# Designing a minibinder for 6,7-dimethyl-8-ribityllumazine synthase

The target is 6,7-dimethyl-8-ribityllumazine synthase from Renibacterium salmoninarum.

Target sequence: MSGAGAPVSPQLNAKGLELVIIAASWHEKVMNGLLDGALRAARDAGIEEPRIVRVPGSFELPVAAARLAPDYDAVVALGVVIRGGTPHFEYVCQAATSGLTEVSVRTGVPVGFGLLTCDNDQQALDRAGLPAAPGFAGSKEDKGYEATSAALETALTLR

Starting binder sequence: GLSPEELKEKWQEALADLLAEFRELMEEYRSGGISDEEFNEALQEYMEKYQAILEQFAEMAANQ

Computed backbone of the complex, before any changes:
């Protein structure tokens, strides 16, 4: 299975780049997975101590990114929004998605997009890079890692 | 090839275009033109396009 046909990704070398990771606080388990994935990606790329900034929820990600982006080579925004049957889900998704993208449009600073928008809790758990545990087969995706790797790769490309 | 500044401008332009598409989608959703399920699918597609833009421009620069 692995080896002969598997994709080979070049290891990034982002040593010396300034990275900030902005993480929402709502949904502790999912957020711990996303943050761990982002930290693993940073470490794999040679960044030992990225700055970490916490905000209450995903709605606050754009304002934090806007304030921080001018001082960093890359920003990663991590959050999770889960549909609860109210219009607030859609408003938070709209505000966070457009706001984070606009930061990159205005500043030219890459923002890794680690915002999970989910219909239910299981979708969020599946994307958060969580290991297997009793009753849980582990995440299928590692979105914190992916978002961070893309942001760093872009920052290296555009520097 | 493109200068670093030209590449960055194209990258920002690609994101601006994607943002404009997203804003049109939001207006359609607000007006009742798409369902909740269609909205969530479109968000996932948006995020995939966003990720691809970051990765595509990295590949373009690697060919310099």
């Amino acid at each position: 299975m692995s080896g002969a046909g598997a994709p080979v990704s070049p290891q990034l070398n982002a040593k010396g780049l300034e990275l900030v990771i902005i993480a929402a606080s709502w949904h502790e388990k999912v957020m711990n997975g996303l943050l761990d994935g982002a930290l693993r990606a940073a470490r794999d790329a040679g960044i030992e101590e990225p700055r970490i900034v916490r905000v209450p929820g995903s709605f606050e990600l754009p304002v934090a990114a806007a304030r921080l982006a001018p001082d960093y080579d890359a920003v990663v925004a991590l959050g999770v929004v889960i549909r609860g049957g109210t219009p607030h889900f859609e408003y938070v998704c709209q505000a966070a998605t457009s706001g984070l993208t606009e930061v990159s449009v205005r500043t030219g600073v890459p923002v890794g997009f680690g915002l999970l928008t989910c219909d239910n809790d299981q979708q969020a758990l599946d994307r958060a890079g969580l290991p297997a545990a009793p009753g849980f087969a582990g995440s299928k995706e590692d979105k914190g890692y992916e978002a961070t790797s893309a942001a760093l790769e872009t920052a290296l490309t555009l520097r | 090839g493109l200068s670093p500044e030209e590449l960055k401008e194209k990258w920002q332009e690609a994101l601006a275009d994607l943002l404009a598409e997203f804003r049109e989608l939001m207006e359609e959703y607000r007006s009742g033109g798409i369902s909740d399920e269609e909205f969530n699918e479109a968000l996932q597609e948006y995020m995939e396009k966003y990720q691809a833009i970051l990765e595509q421009f990295a590949e373009m620069a690697a060919n310099q």

Every structure here is a computed model, and every verdict on binding is a prediction drawn from the modelled interface rather than a measurement.

## The central faces of the helices

Q: How does the binder fare with L to Q at position 19, in its first helix, and Y to L at position 50, in its second?

A: This mutant is a far poorer predicted binder, and the parent sequence stays. Binder L19 lies against the target's S98, T101 and E102, while binder Y50 rests on target T101 and F113 and hydrogen bonds to the backbone of V111. The mutant has no reliable modelled placement. Losing a nonpolar anchor, a ring or a hydroxyl could each matter, and the paired changes cannot be separated.

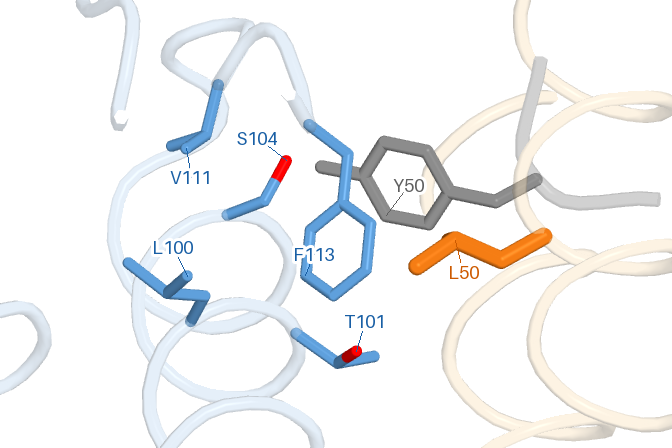
Y to L at position 50 near target T101, V111 and F113, with the old side chain gray, the new one orange and target residues blue. Throughout, dashed lines are the polar contacts of just the one model drawn; a bond that most other predictions lack is treated as absent in the text.

Q: What follows from M to Y at position 26, in the first helix?

A: It outperforms in silico and becomes the parent sequence. Like the methionine, the tyrosine lies against target Q94, perhaps covering it better with its flat ring. Elsewhere, binder L15 reaches target T101, while binder R30 loses its hydrogen bond to target Q94 and binder D36 loses its backbone hydrogen bond and packing with target R83.

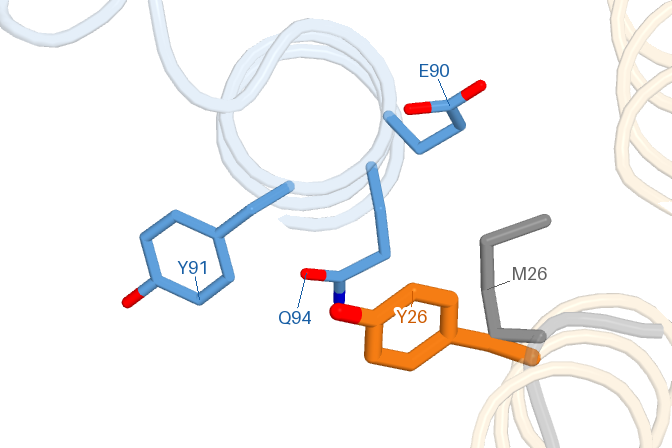
M to Y at position 26, with target E90, Y91 and Q94.

## The ends of the helices

Q: What happens with Y to G at position 29 and N to H at position 40, on either side of the turn between the helices?

A: The result is a predicted loss, so neither change is kept. Glycine gives up the tyrosine's contact with target E90 and may loosen the helix. Histidine trades a hydrogen bond to target R83 for bonds to T117 and D119, and also touches F89 and C118. A richer set of contacts does not guarantee a better design, though neither change can be blamed alone.

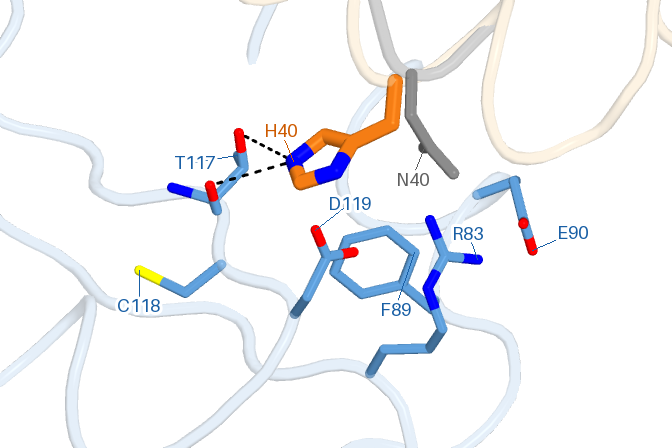
N to H at position 40, with target R83, F89, T117, C118 and D119.

Q: What is the effect of K to D at position 8, early in the first helix?

A: It is predicted to be very harmful and is dropped. The lysine lies along the target's G108 and L158, whereas with aspartate the binder finds no dependable pose. A short, negative side chain probably cannot replace lysine's long hydrocarbon stem here.

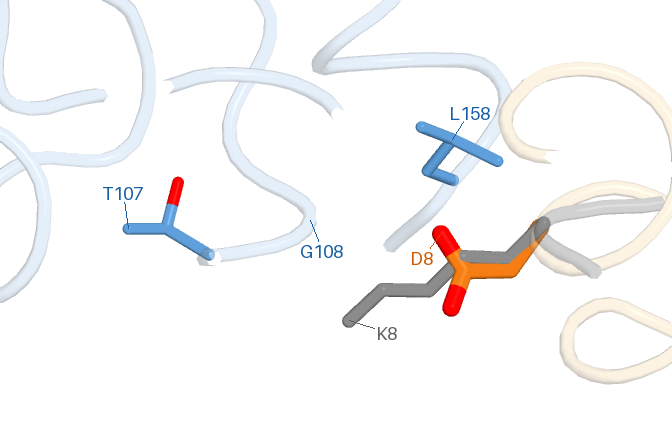
K to D at position 8, with target T107, G108 and L158.

Q: How does A to H at position 58, late in the second helix, compare?

A: It is predicted to be harmless but no improvement, so the parent sequence stands. Histidine keeps alanine's contact with target E153 and adds a hydrogen bond to T157. There seems to be room here, but an exposed hydrogen bond may earn little because water offers the same.

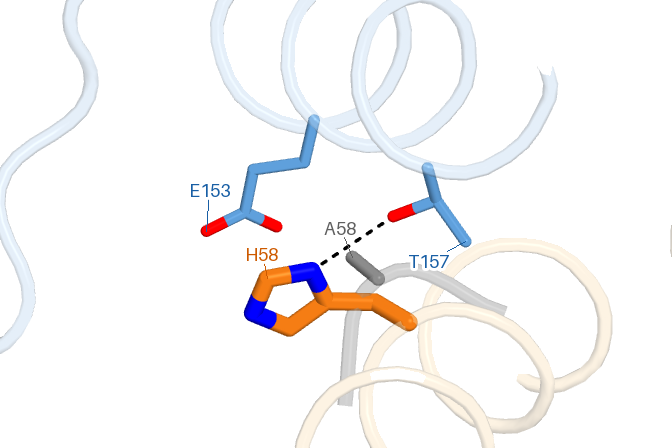
A to H at position 58, with target E153 and T157.

Q: What does Y to V at position 29 do on its own?

A: The mutant underperforms in silico and is set aside. Valine, like glycine, makes no lasting contact with the target, where tyrosine touched E90. A new salt bridge from binder D36 to target R83 does not compensate. Valine also suits helices poorly, which may contribute.

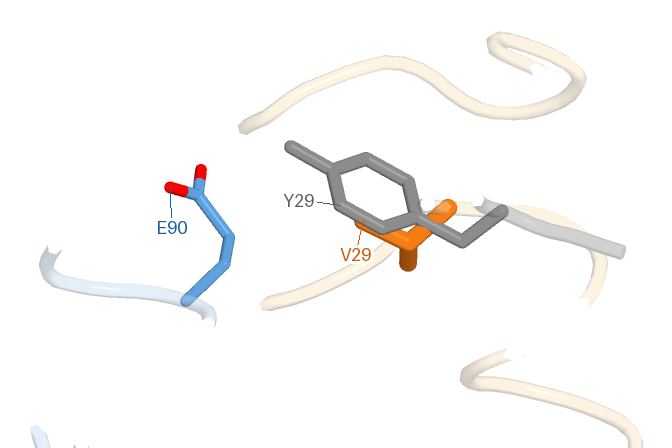
Y to V at position 29, with target E90.

## Along the target's helices and strands

Q: How does L to F at position 43, in the second helix, turn out?

A: It makes a poorer predicted binder, and leucine stays. Both side chains touch the target's C93, T97 and T117, so the contacts do not explain the difference. A rigid ring may simply fit this space less comfortably.

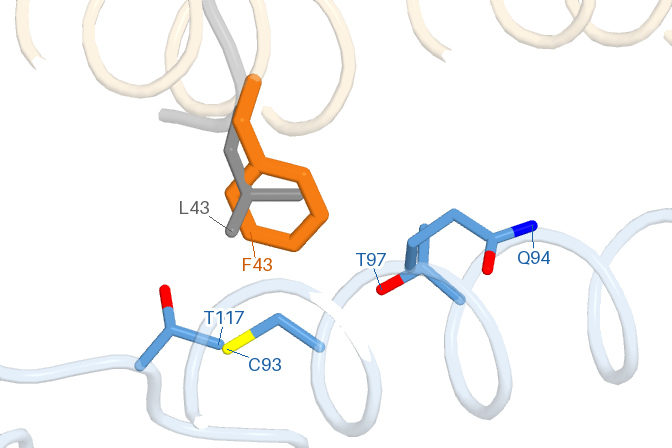
L to F at position 43, with target C93, Q94, T97 and T117.

Q: What comes of F to Q at position 22, in the first helix?

A: A large predicted loss follows, and the change is discarded. Phenylalanine covers the target's Q94, T97 and S98. Glutamine still touches the last two and hydrogen bonds to T97, but leaves Q94, and the salt bridge from binder R23 to target E102 disappears. Although these target residues are polar, their carbon atoms appear to favor a broad nonpolar partner.

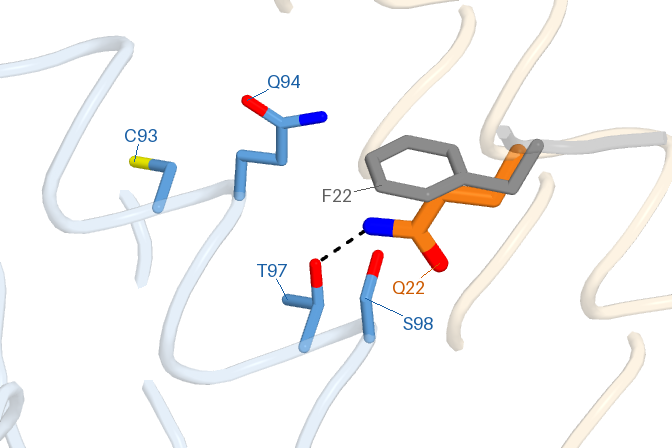
F to Q at position 22, with target Q94, T97 and S98.

Q: What about E to Q at position 59, late in the second helix?

A: Predicted binding is essentially unchanged, and so the parent sequence is retained. Neither side chain makes a sustained contact with the target, which probably explains why removing the charge matters so little.

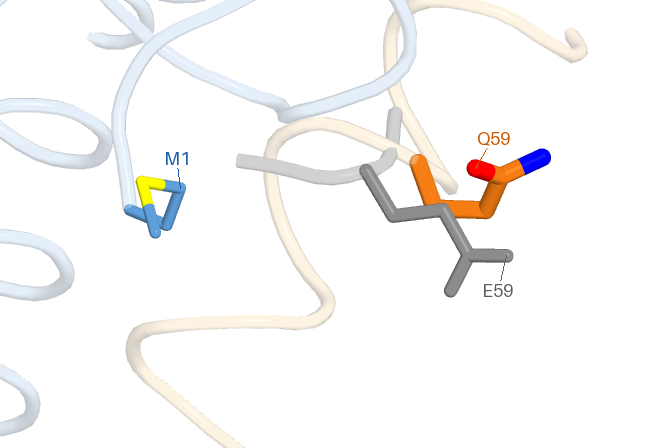
E to Q at position 59, with target M1.

Q: How does the binder respond to W to F at position 11, in the first helix, with Y to L at position 46, in the second?

A: This is a better predicted binder, and both changes enter the parent sequence. Phenylalanine keeps tryptophan's contacts with target P110, T154 and L158, but not those with S104, G108 and V109. Leucine gives up tyrosine's contact with target T97 and hydrogen bond to T101. Meanwhile binder M47 reaches target T97 and binder Y26 reaches target Y91. Smaller side chains may let the helices settle differently, but neither change can take the credit alone.

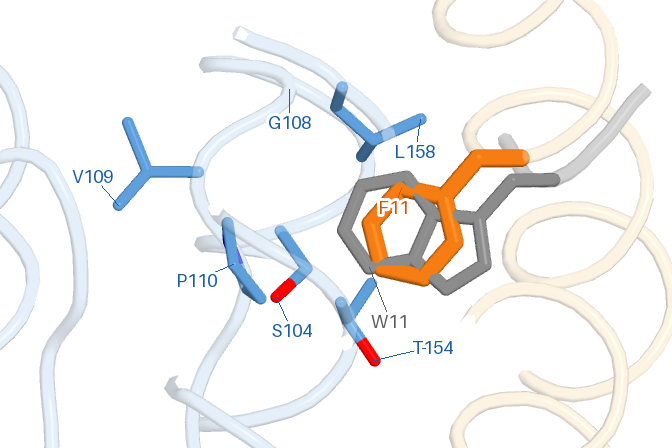
W to F at position 11, with target S104, G108, V109, P110, T154 and L158.

Q: What results from M to Q at position 47, in the second helix?

A: The change is predicted to be harmful and is not kept. Methionine spreads across the target's T97, F113, L115 and T117. Glutamine hydrogen bonds to both threonines and still touches F113, but loses L115, while binder Q44 loses a hydrogen bond to target T117. Burying an amide beside this largely nonpolar strand probably costs more than the new bonds return.

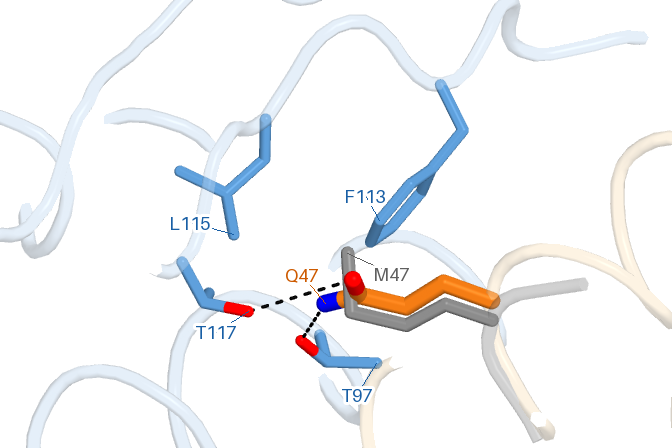
M to Q at position 47, with target T97, F113, L115 and T117.

Q: How do D to Q at position 36 and L to V at position 43, both in the second helix, perform together?

A: They underperform badly in silico, and both are dropped. Glutamine removes a negative charge near target E90 and rests against that residue, which looks favorable. Valine, however, loses leucine's contact with target C93 and only grazes T97 and T117. An underfilled space at position 43 is a plausible cause, though the pairing leaves this unproven.

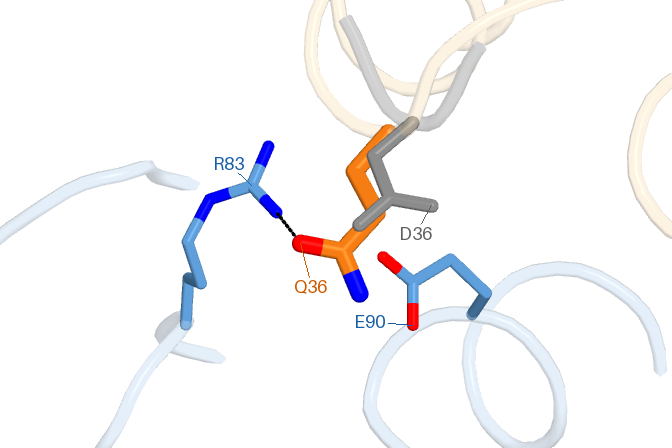
D to Q at position 36, with target R83 and E90.

Q: Where does L to I at position 43 leave the design?

A: It is about level in silico, so the parent sequence keeps leucine. Isoleucine preserves the contact with target C93 and also touches T97, while binder Q44 loses a hydrogen bond to target T117. A nonpolar side chain of the same size appears to serve equally well.

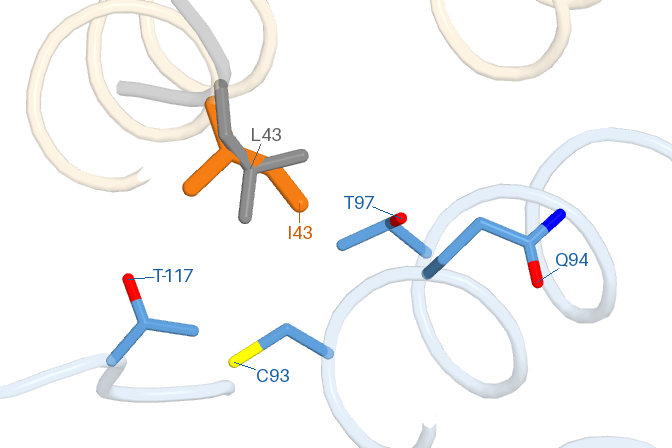
L to I at position 43, with target C93, T97 and T117.

Q: What is the outcome of L to M at position 19?

A: The mutant is a much poorer predicted binder and goes no further. Methionine keeps leucine's contacts with target T101 and E102 but loses S98, and the salt bridge between binder R23 and target E102 breaks. Being nonpolar is apparently not enough here, and leucine's branched shape may be what fits.

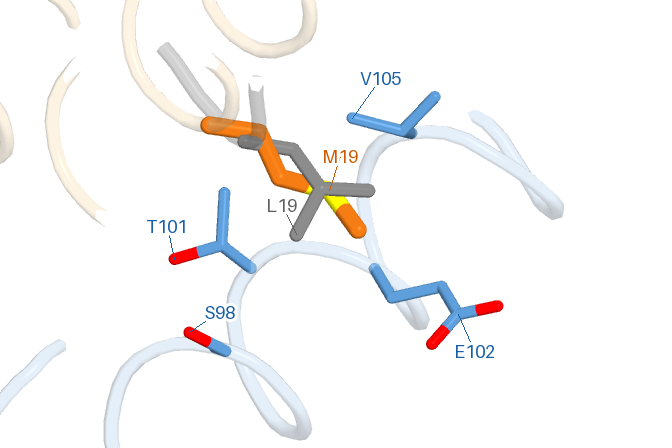
L to M at position 19, with target S98, T101, E102 and V105.

## The second helix and the rim near the turn

Q: How does the design take L to Y at position 54, in the second helix?

A: The change is predicted to be strongly harmful, and leucine remains. Leucine touches target A150, and its backbone hydrogen bonds to T154. Tyrosine loses that bond but touches target P110, V111, A150, A151 and T154, and bonds to the V111 backbone. The ring may crowd a tight site, including the stretch of target backbone already used by binder Y50.

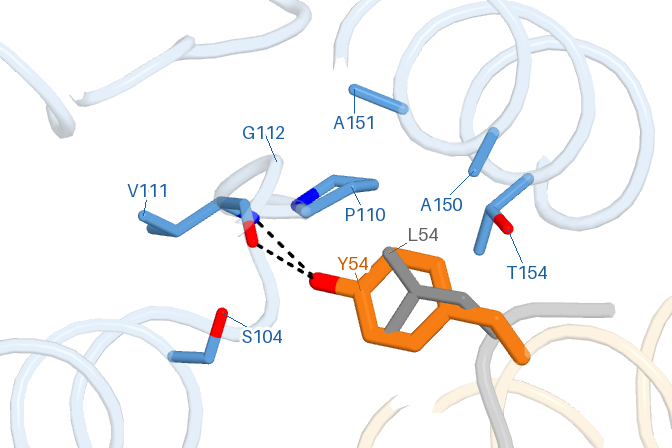
L to Y at position 54, with target P110, V111, A150, A151 and T154.

Q: What does Y to N at position 29 bring?

A: It brings a predicted gain and joins the parent sequence. Asparagine only brushes target E90, against which the tyrosine rested. However, binder Y26 and D36 now lie against that glutamate, and binder N40 hydrogen bonds to the backbone of target T117. Glycine and valine underperformed in an earlier parent sequence, so smallness alone is an unlikely explanation. A compact polar group may suit this acidic rim while letting its neighbors approach.

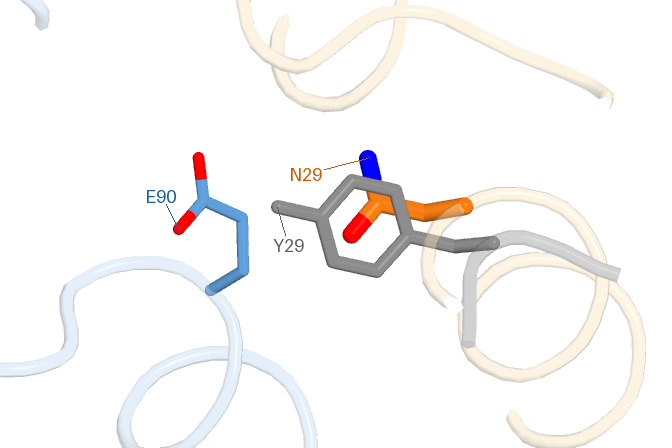
Y to N at position 29, with target E90.

Q: How does L to W at position 43 fare?

A: It underperforms by a wide margin in silico and is rejected. Tryptophan keeps leucine's contacts with target C93 and T117 and adds Q94 and T97, but binder N40 loses its hydrogen bonds to target T117. Together with the phenylalanine and isoleucine mutants, this suggests a leucine-sized space that bulky rings disturb.

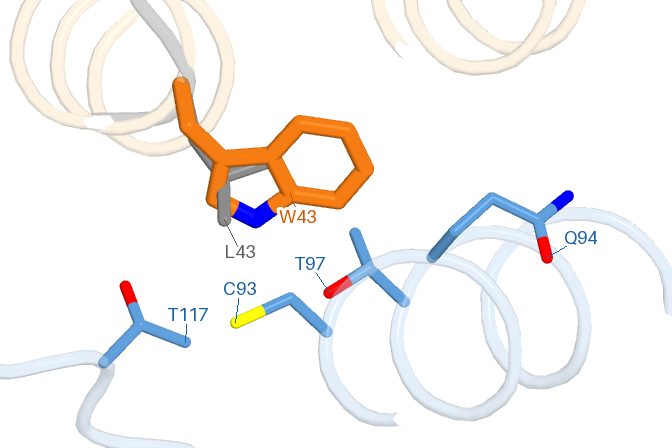
L to W at position 43, with target C93, Q94, T97 and T117.

Q: What happens with T in the second helix, through Y to T at position 50?

A: The predicted loss is large, and tyrosine stays. It spans the target's T101, V111 and F113 and hydrogen bonds to the V111 backbone, whereas threonine touches only F113. Threonine has a hydroxyl too, but probably lacks the reach to deliver it. Leucine here may likewise have contributed to the first mutant's predicted loss.

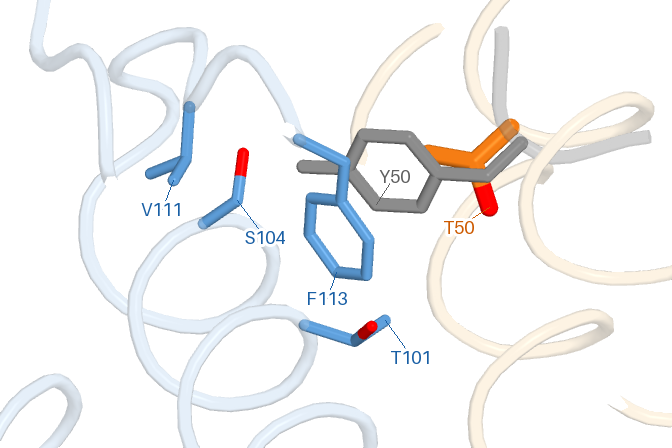
Y to T at position 50, with target T101, V111 and F113.

## The whole interface

The best design carries W to F at position 11, M to Y at position 26, Y to N at position 29 and Y to L at position 46. It is a far better predicted binder than the starting sequence, and its interface is modelled with confidence.

Final binder sequence: GLSPEELKEKFQEALADLLAEFRELYEENRSGGISDEEFNEALQELMEKYQAILEQFAEMAANQ

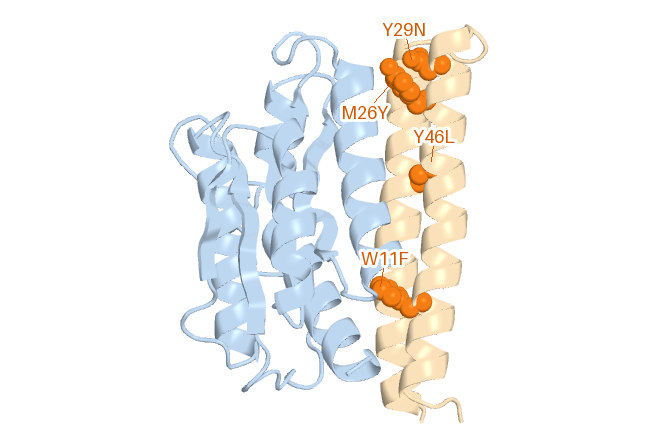
The final complex, with the target pale blue, the binder pale orange and the side chains that differ from the start as orange spheres.

The predictions favor a closely fitted, mostly nonpolar core. In the binder's first helix, that means leucine at position 19 against target S98, T101 and E102, and phenylalanine at 22 over target T97. In the second, it means leucine or isoleucine at 43 by target C93, methionine at 47 across target F113 and L115, tyrosine at 50 reaching the target's V111 backbone, and leucine at 54 by target A150.

Around that core, they favor lysine over aspartate at binder position 8, tyrosine at 26 against target Q94, and asparagine at 29 near target E90. Phenylalanine at 11 and leucine at 46 are supported only as a pair. Binder R23 supplies a modelled salt bridge to target E102, and binder N40 and Q44 hydrogen bond to target T117. Positions 58 and 59 tolerate the changes tried.

The predictions disfavor aromatic rings at binder positions 43 and 54, glutamine at 22 or 47, methionine at 19, a short side chain at 50, and valine at 29. On this target, the right size and shape appear to count for more than extra contacts or hydrogen bonds.